A lysine flanked by phenylalanines on one side and an aspartate on the other marked the site on the target, a DUF1798 domain-containing protein from Planococcaceae. The binder was an 84-residue helical minibinder. All structures and binding outcomes described here came from a structure prediction model, and none was measured.

Target sequence: MIEKMTEELLNECKESWQRFLNMRETNTSPDFFKEVKPYADAYHAKLAIWQAEVEKWIDLHKPKHVHKIQIKNAVDAMDQFIVQSFFQQTSRKRLYQSIQSVTYTLETLQRTLKKDDTDA

Starting binder sequence: DKVVEEAVQMVLQFALLPDGGRKRQFARKIVRFFRKMSARQLRALIRKTKKTLKDHSGQYNRAEKRSIRKGIRFAKRALAEAQS

Computed backbone of the complex, before any changes:
């Protein structure tokens, strides 16, 4: 469950960047209540579930390279950049750096989950 | 007015951001943006944001509503500065 959810969040990192580029390329403003808020609400809920499951997993397995603070920081960043990706006024540099930081955390977790999964 | 519409969207976006350093940084961006607006634009911003909060209150939780009200306070401060 965590492994599938982590893969979906990695895909959203890619989607957030592409959405931002598309908004800027087409000079597009989103419909806030039809597009932005429902999308953001869905991902905020998904991230909350994912965070709880990952933190529980960390408590049980005590992995060397994945810590709760990294997960908390990734959730905080992702909650923000998903929303910000809809708006062409968002800083390109700051958005890219935020997405890359979360991607790194998710990939580290993904590698750690696959390592444990091979023994099950 | 394109500037007023952009300002309203910044307040709505602000409401969706979780508490933390990034939200505080965005608040500073909002304040800088509002300081460039005319008194007429700021009055329109306040009016439109209040209407949005009223019309869509059922779509926002308590924390989000507080953030929108904070955005209105930023606009009121900028308006007071523009009139002094």
């Amino acid at each position: 469950m965590i492994e599938k959810m982590t893969e979906e969040l990695l895909n959203e990192c890619k989607e957030s960047w592409q959405r931002f580029l598309n908004m800027r390329e087409t000079n597009t403003s989103p419909d806030f209540f039809k597009e932005v808020k429902p999308y953001a609400d869905a991902y905020h809920a998904k991230l909350a579930i994912w965070q709880a499951e990952v933190e529980k997993w960390i408590d049980l397995h005590k992995p060397k390279h994945v810590h709760k603070i990294q997960i908390k920081n990734a959730v905080d960043a992702m909650d923000q950049f998903i929303v910000q990706s809809f708006f062409q006024q968002t800083s390109r540099k700051r958005l890219y750096q935020s997405i890359q930081s979360v991607t790194y955390t998710l990939e580290t977790l993904q590698r750690t989950l696959k390592k444990d999964d091979t023994d099950a | 007015d394109k500037v007023v519409e952009e300002a309203v969207q910044m307040v709505l976006q602000f409401a969706l951001l979780p508490d933390g350093g990034r939200k505080r940084q965005f608040a500073r961006k909002i304040v800088r943006f509002f300081r460039k607006m005319s008194a007429r634009q700021l009055r329109a911003l306040i009016r439109k944001t209040k209407k949005t909060l009223k019309d869509h209150s059922g779509q926002y939780n308590r924390a989000e509503k507080r953030s929108i009200r904070k955005g209105i306070r930023f606009a009121k401060r900028a308006l007071a500065e523009a009139q002094s």

The binder's first helix lay across target Phe32, Phe33, Val83 and Phe87, while its third and fourth helices reached the target lysine, Lys37. Each mutant was made from the best design so far, the incumbent, and compared with it.

## Mutant 1

Binder Glu6, hydrogen-bonded to target Gln89, became Phe, and binder Glu64, salt-bridged to target Lys37, became Tyr. Where these replacements were made, predicted affinity fell sharply. The model could no longer place the binder reliably. Losing both polar interactions was a plausible cause, though their shares could not be separated.

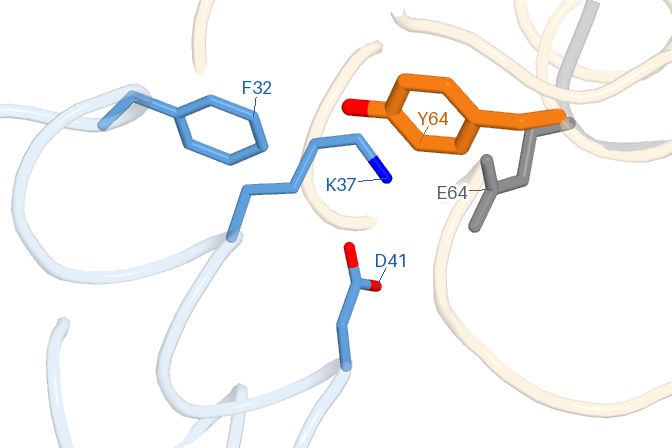
Binder Glu64 to Tyr, overlaid on the incumbent's pose, with the old side chain gray, the new one orange, and target Phe32, Lys37 and Asp41 blue. Here and below, any dashes link polar atoms that lie close in one sampled model; the text follows the consensus of the predictions, so the two can differ.

## Mutant 2

Binder Gln25, in the second helix, had no lasting contact with the target. Given Gln25 to Arg, the model expected essentially unaltered binding, and the incumbent stayed. The arginine found no partner either. Binder Glu6 lost its hydrogen bond to target Gln89, suggesting that this bond mattered little.

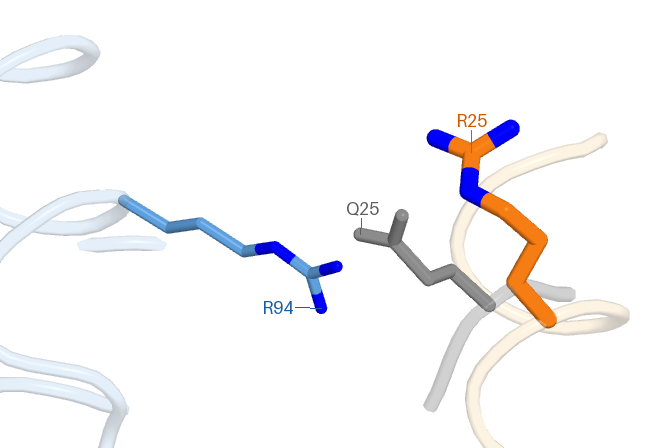
Binder Gln25 to Arg, shown with target Arg94.

## Mutant 3

The binder was changed by Arg22 to His and Gln25 to Glu; of the old residues, only Arg22 had rested against the target, at Ala77 and Gln80. No net effect on binding was predicted, and neither replacement was kept. His22 hydrogen-bonded to target Gln80, and Glu25 formed a salt bridge with target Arg94. These gains may have been offset as binder Leu12 and Gln13 parted from target Phe33 and Val83, respectively.

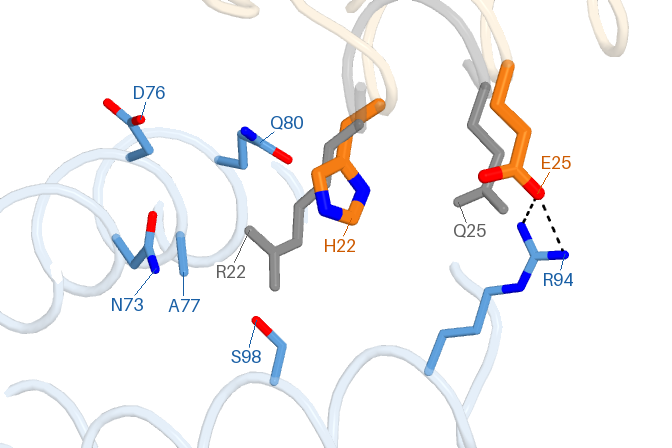
Binder Arg22 to His and Gln25 to Glu, with target Ala77, Gln80 and Arg94.

## Mutant 4

Binder Leu16 sat among target Phe32, Lys37 and Val83, whereas binder Lys23 had no regular partner. Where Leu16 to Gly and Lys23 to Asn were introduced, modelled affinity dropped steeply. No dependable binding mode emerged. Glycine removes a hydrophobic side chain and destabilizes helices, making it the likelier, though unproven, cause.

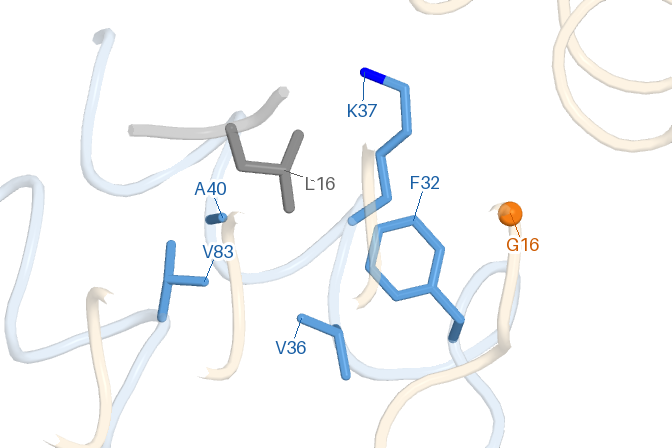
Binder Leu16 to Gly, overlaid on the incumbent's pose, with target Phe32, Lys37 and Val83.

## Mutant 5

Binder Lys29 hydrogen-bonded to the backbone of target Gln89, and binder His56, in the third helix, leaned on target Phe33. Given Lys29 to Gly and His56 to Tyr, the model expected diminished binding. The binder's position became uncertain. Glycine may have loosened the second helix, or the larger ring may have fitted poorly.

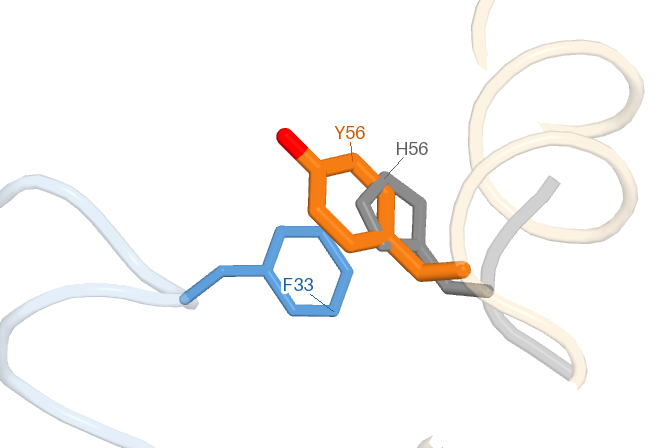
Binder His56 to Tyr, with target Phe33.

## Mutant 6

The binder was changed by Leu16 to Phe and Pro18 to Ser. The leucine had touched target Phe32, Lys37 and Val83, and the loop proline target Asp79 and Gln80. What followed was a predicted impairment of binding. The complex was poorly defined, so crowding by phenylalanine and a slacker loop both remained possible explanations.

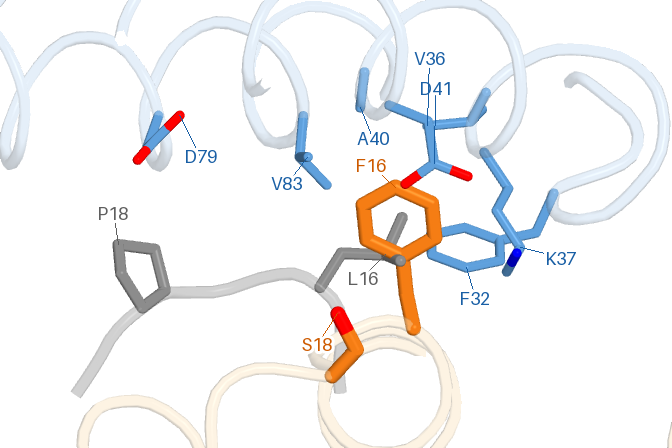
Binder Leu16 to Phe and Pro18 to Ser, with target Phe32, Lys37, Asp79 and Val83.

## Mutant 7

Binder His56 lay against target Phe33, and binder Gln59 shared a backbone hydrogen bond with target Lys37. Where His56 to Phe and Gln59 to Leu were made, computed affinity declined. The model settled on no clear arrangement, leaving no contacts to explain the loss. As in mutant 5, a larger ring may have suited position 56 poorly.

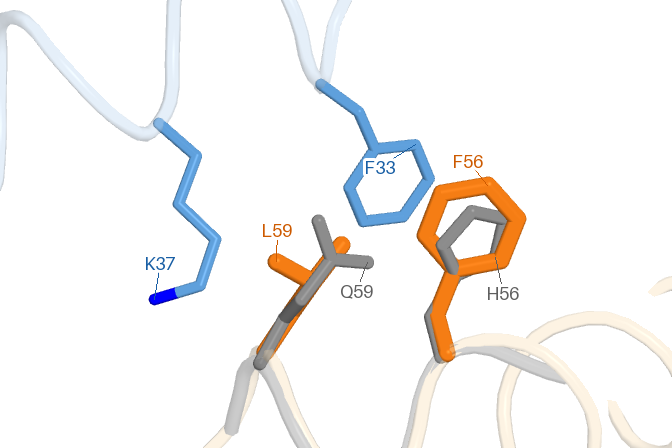
Binder His56 to Phe and Gln59 to Leu, overlaid on the incumbent's pose, with target Phe33 and Lys37.

## Mutant 8

Binder Arg22 touched target Ala77 and Gln80, while its neighbour Lys23 made no consistent contact. Given Arg22 to Leu and Lys23 to Leu, the model expected weaker binding. The binder could not be positioned with confidence. Two adjacent leucines may have been a poor match for this largely polar edge of the site.

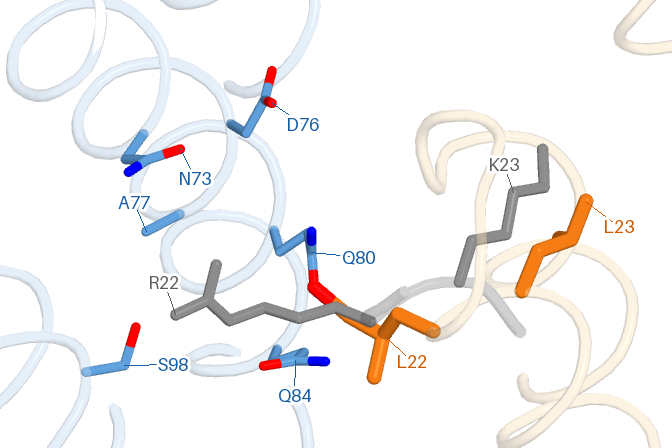
Binder Arg22 to Leu and Lys23 to Leu, with target Asp76, Ala77, Gln80 and Gln84.

## Mutant 9

The binder was changed by Pro18 to Ala, where its loop met target Asp79 and Gln80. Predicted binding showed no net change, and the incumbent was retained. Alanine only grazed target Asp79, and the bond from binder Glu6 to target Gln89 disappeared again. The proline's contacts therefore seemed dispensable.

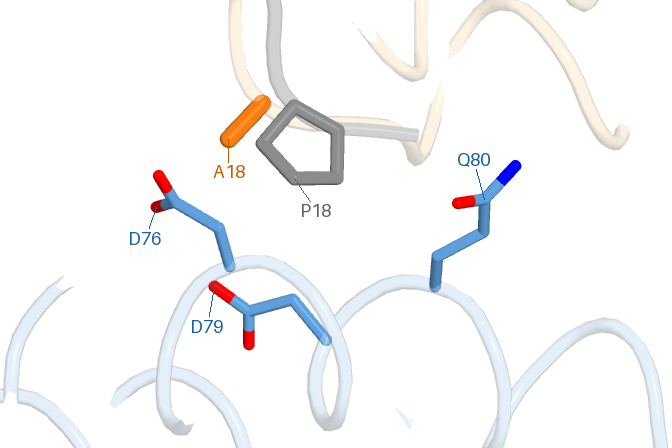
Binder Pro18 to Ala, with target Asp76, Asp79 and Gln80.

## Mutant 10

Binder Leu12 nestled against target Phe32 and Phe33, a helical turn from binder Leu16 on target Phe32, Lys37 and Val83. Where Leu12 to Val and Leu16 to Phe were combined, predicted affinity fell. No trustworthy placement resulted. Both positions stayed hydrophobic, which suggested that side-chain size and shape mattered at one or both.

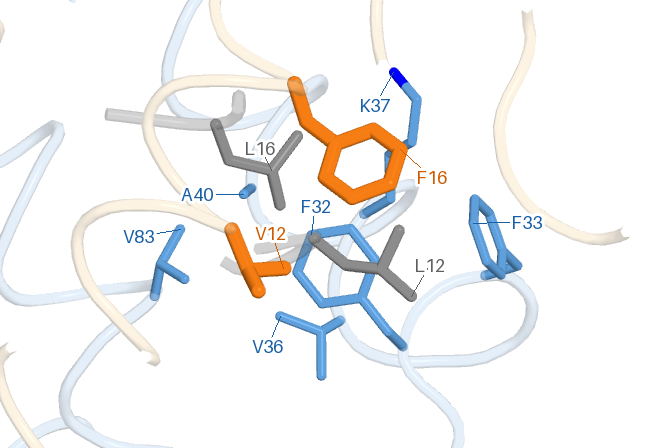
Binder Leu12 to Val and Leu16 to Phe, with target Phe32, Phe33, Lys37 and Val83.

## Mutant 11

Binder Gln9 rested on target Phe87, and binder Arg22 on target Ala77 and Gln80. Given Gln9 to Met and Arg22 to Phe, the model expected improved binding, and this mutant became the incumbent. Met9 spanned target Phe32 and Phe87, while Phe22 lay against target Gln80 and Gln84. Binder Gln13 traded contact with target Val83 for a hydrogen bond to target Gln84, and binder Leu17 left target Gln80. Flexible, nonpolar methionine plausibly suited the aromatic rings, and a flat ring the glutamine amides, but neither replacement was tested alone.

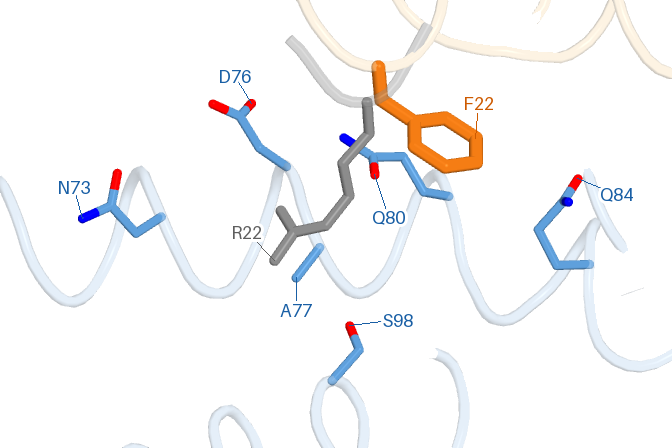
Binder Arg22 to Phe, with target Ala77, Gln80 and Gln84.

## Mutant 12

The binder was changed by Gln13 to Trp and Tyr60 to Trp. The glutamine had engaged target Gln84 and Phe87, and the loop tyrosine target Phe33 and Lys37. What followed was a predicted enhancement of binding, and both replacements were carried forward.

Trp13 gave up the hydrogen bond but touched target Phe32, Val36, Phe86 and Phe87, while Trp60 added target Phe32 to the tyrosine's contacts. Elsewhere, binder Leu16 shifted from target Lys37 to Ala40, binder Leu17 reached target Phe87, and binder Asp19 gained a backbone hydrogen bond to target Gln80. Binder Met9 and Phe22 lost target Phe87 and Gln80, respectively. Greater burial of aromatic surface by either tryptophan could have explained the gain.

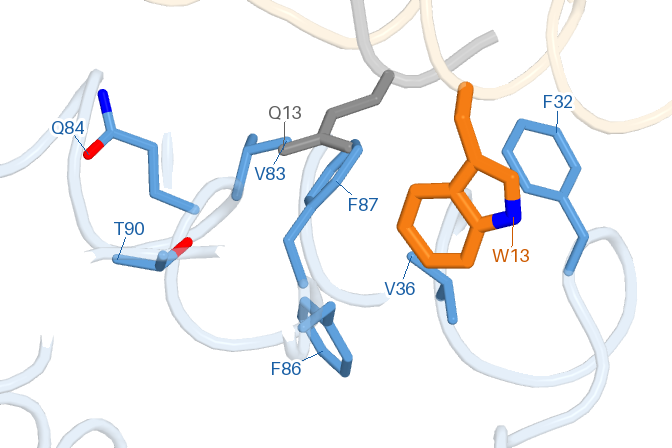
Binder Gln13 to Trp, with target Phe32, Val36, Phe86 and Phe87.

## Mutant 13

Binder Phe22 now touched target Gln84, Phe87 and Thr90, and binder His56 still met target Phe33. Where Phe22 to Thr and His56 to Trp were made, modelled affinity plunged. Thr22 hydrogen-bonded to target Gln80 but lost the ring's contacts, while Trp56 stayed on target Phe33. Binder Leu16 returned to target Lys37, and the new contacts of binder Leu17 and Asp19 vanished. Threonine was probably too small to replace the ring, although the tryptophan may also have contributed.

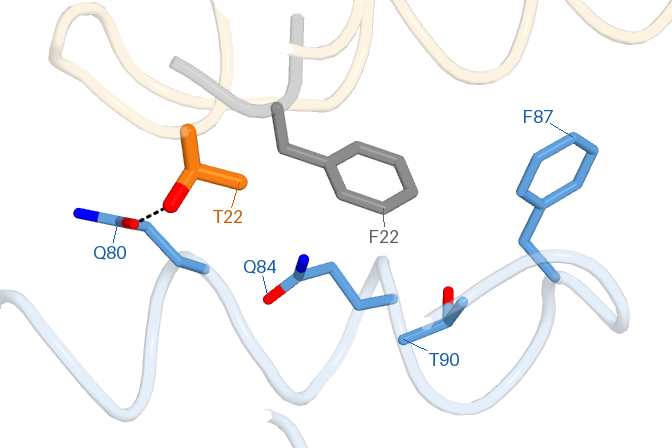
Binder Phe22 to Thr, with target Gln80, Gln84, Phe87 and Thr90.

## Mutant 14

Binder Glu64 paired with target Lys37 but also lay near the like-charged target Asp41. Given Glu64 to Lys, the model expected diminished binding. The salt bridge was gone, and Lys64 merely brushed target Asp41. This single replacement suggested that attraction to the target lysine outweighed repulsion from the aspartate, consistent with mutant 1.

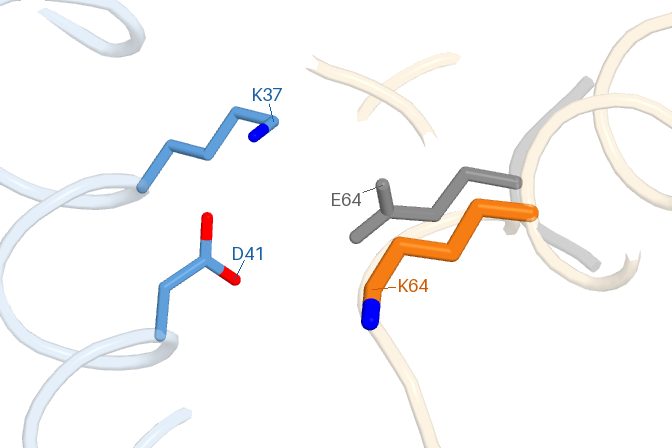
Binder Glu64 to Lys, with target Lys37 and Asp41.

## Mutant 15

The binder was changed by Trp13 to Gln, removing the ring that touched target Phe32, Val36, Phe86 and Phe87. Enhanced binding was predicted, and this mutant became the incumbent. Gln13 regained its hydrogen bond to target Gln84, and the surrounding shifts of mutant 12 were reversed. Tryptophan had perhaps made its contacts at its neighbours' expense. Only Tyr60 to Trp now distinguished this design from mutant 11, identifying it as the helpful replacement in mutant 12.

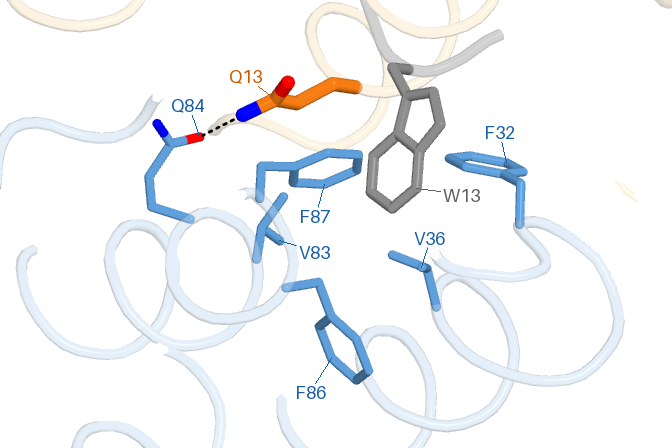
Binder Trp13 to Gln, with target Phe32, Gln84, Phe86 and Phe87.

## Mutant 16

In the third helix, binder Thr52 touched target Phe33, and binder Gln59 had its backbone hydrogen bond to target Lys37. Where Thr52 to Ile and Gln59 to Asp were made, predicted affinity decreased. Both interactions persisted, so the contacts did not explain the result.

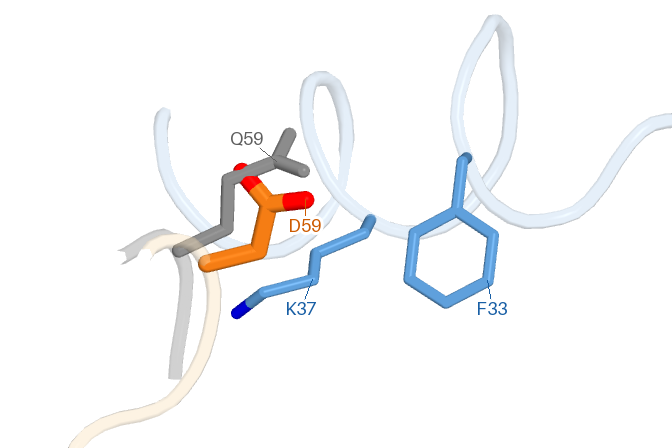
Binder Gln59 to Asp, with target Phe33 and Lys37.

## Mutant 17

Binder Glu6 by now only skimmed target Gln89, while binder Leu16 sat against target Phe32, Lys37 and Val83. Given Glu6 to Leu and Leu16 to Phe, the model expected greatly diminished binding. It found no convincing bound arrangement. Phe16 had now accompanied a loss alongside three different replacements, pointing to a space ill-shaped for the ring, though both mutants lacking Glu6 also fared very poorly.

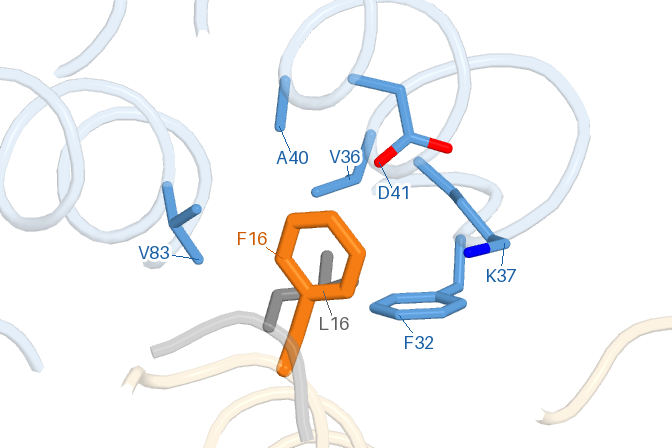
Binder Leu16 to Phe, with target Phe32, Val36, Lys37 and Val83.

## The resulting design

Mutant 15 was the best design overall. It carried Gln9 to Met, Arg22 to Phe and Tyr60 to Trp, had a confidently modelled interface, and was predicted to bind far better than the starting design.

Final binder sequence: DKVVEEAVMMVLQFALLPDGGFKRQFARKIVRFFRKMSARQLRALIRKTKKTLKDHSGQWNRAEKRSIRKGIRFAKRALAEAQS

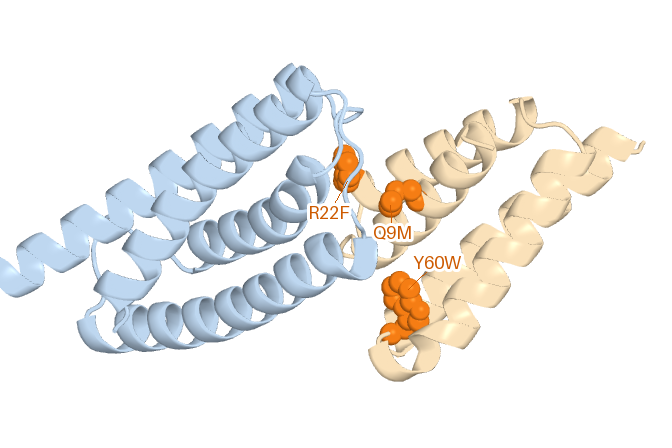
The whole final complex, with the target pale blue, the binder pale orange and the side chains that differ from the start as orange spheres.

The predictions favored a binder that covered target Phe32, Phe33 and Phe87 with well-fitted nonpolar side chains: Met9, Leu12, Leu16 and the broad ring of Trp60. At the edges, they favored binder Phe22 against target Gln80 and Gln84, binder Gln13 hydrogen-bonded to target Gln84, and an acid at binder position 64 paired with target Lys37. Support was most direct for Trp60, Gln13 and Glu64, whereas Met9 and Phe22 were gained only as a pair. Binder positions 18 and 25 tolerated some change.

The predictions disfavored tryptophan at binder position 13 and a positive charge at 64. Less certainly, because the replacements came in pairs, they also disfavored glycine or phenylalanine at 16, nonpolar residues at 6, leucine or threonine at 22, and rings larger than histidine at 56. Added bulk was rewarded only in selected places, so a side chain's fit appeared to matter more than its size.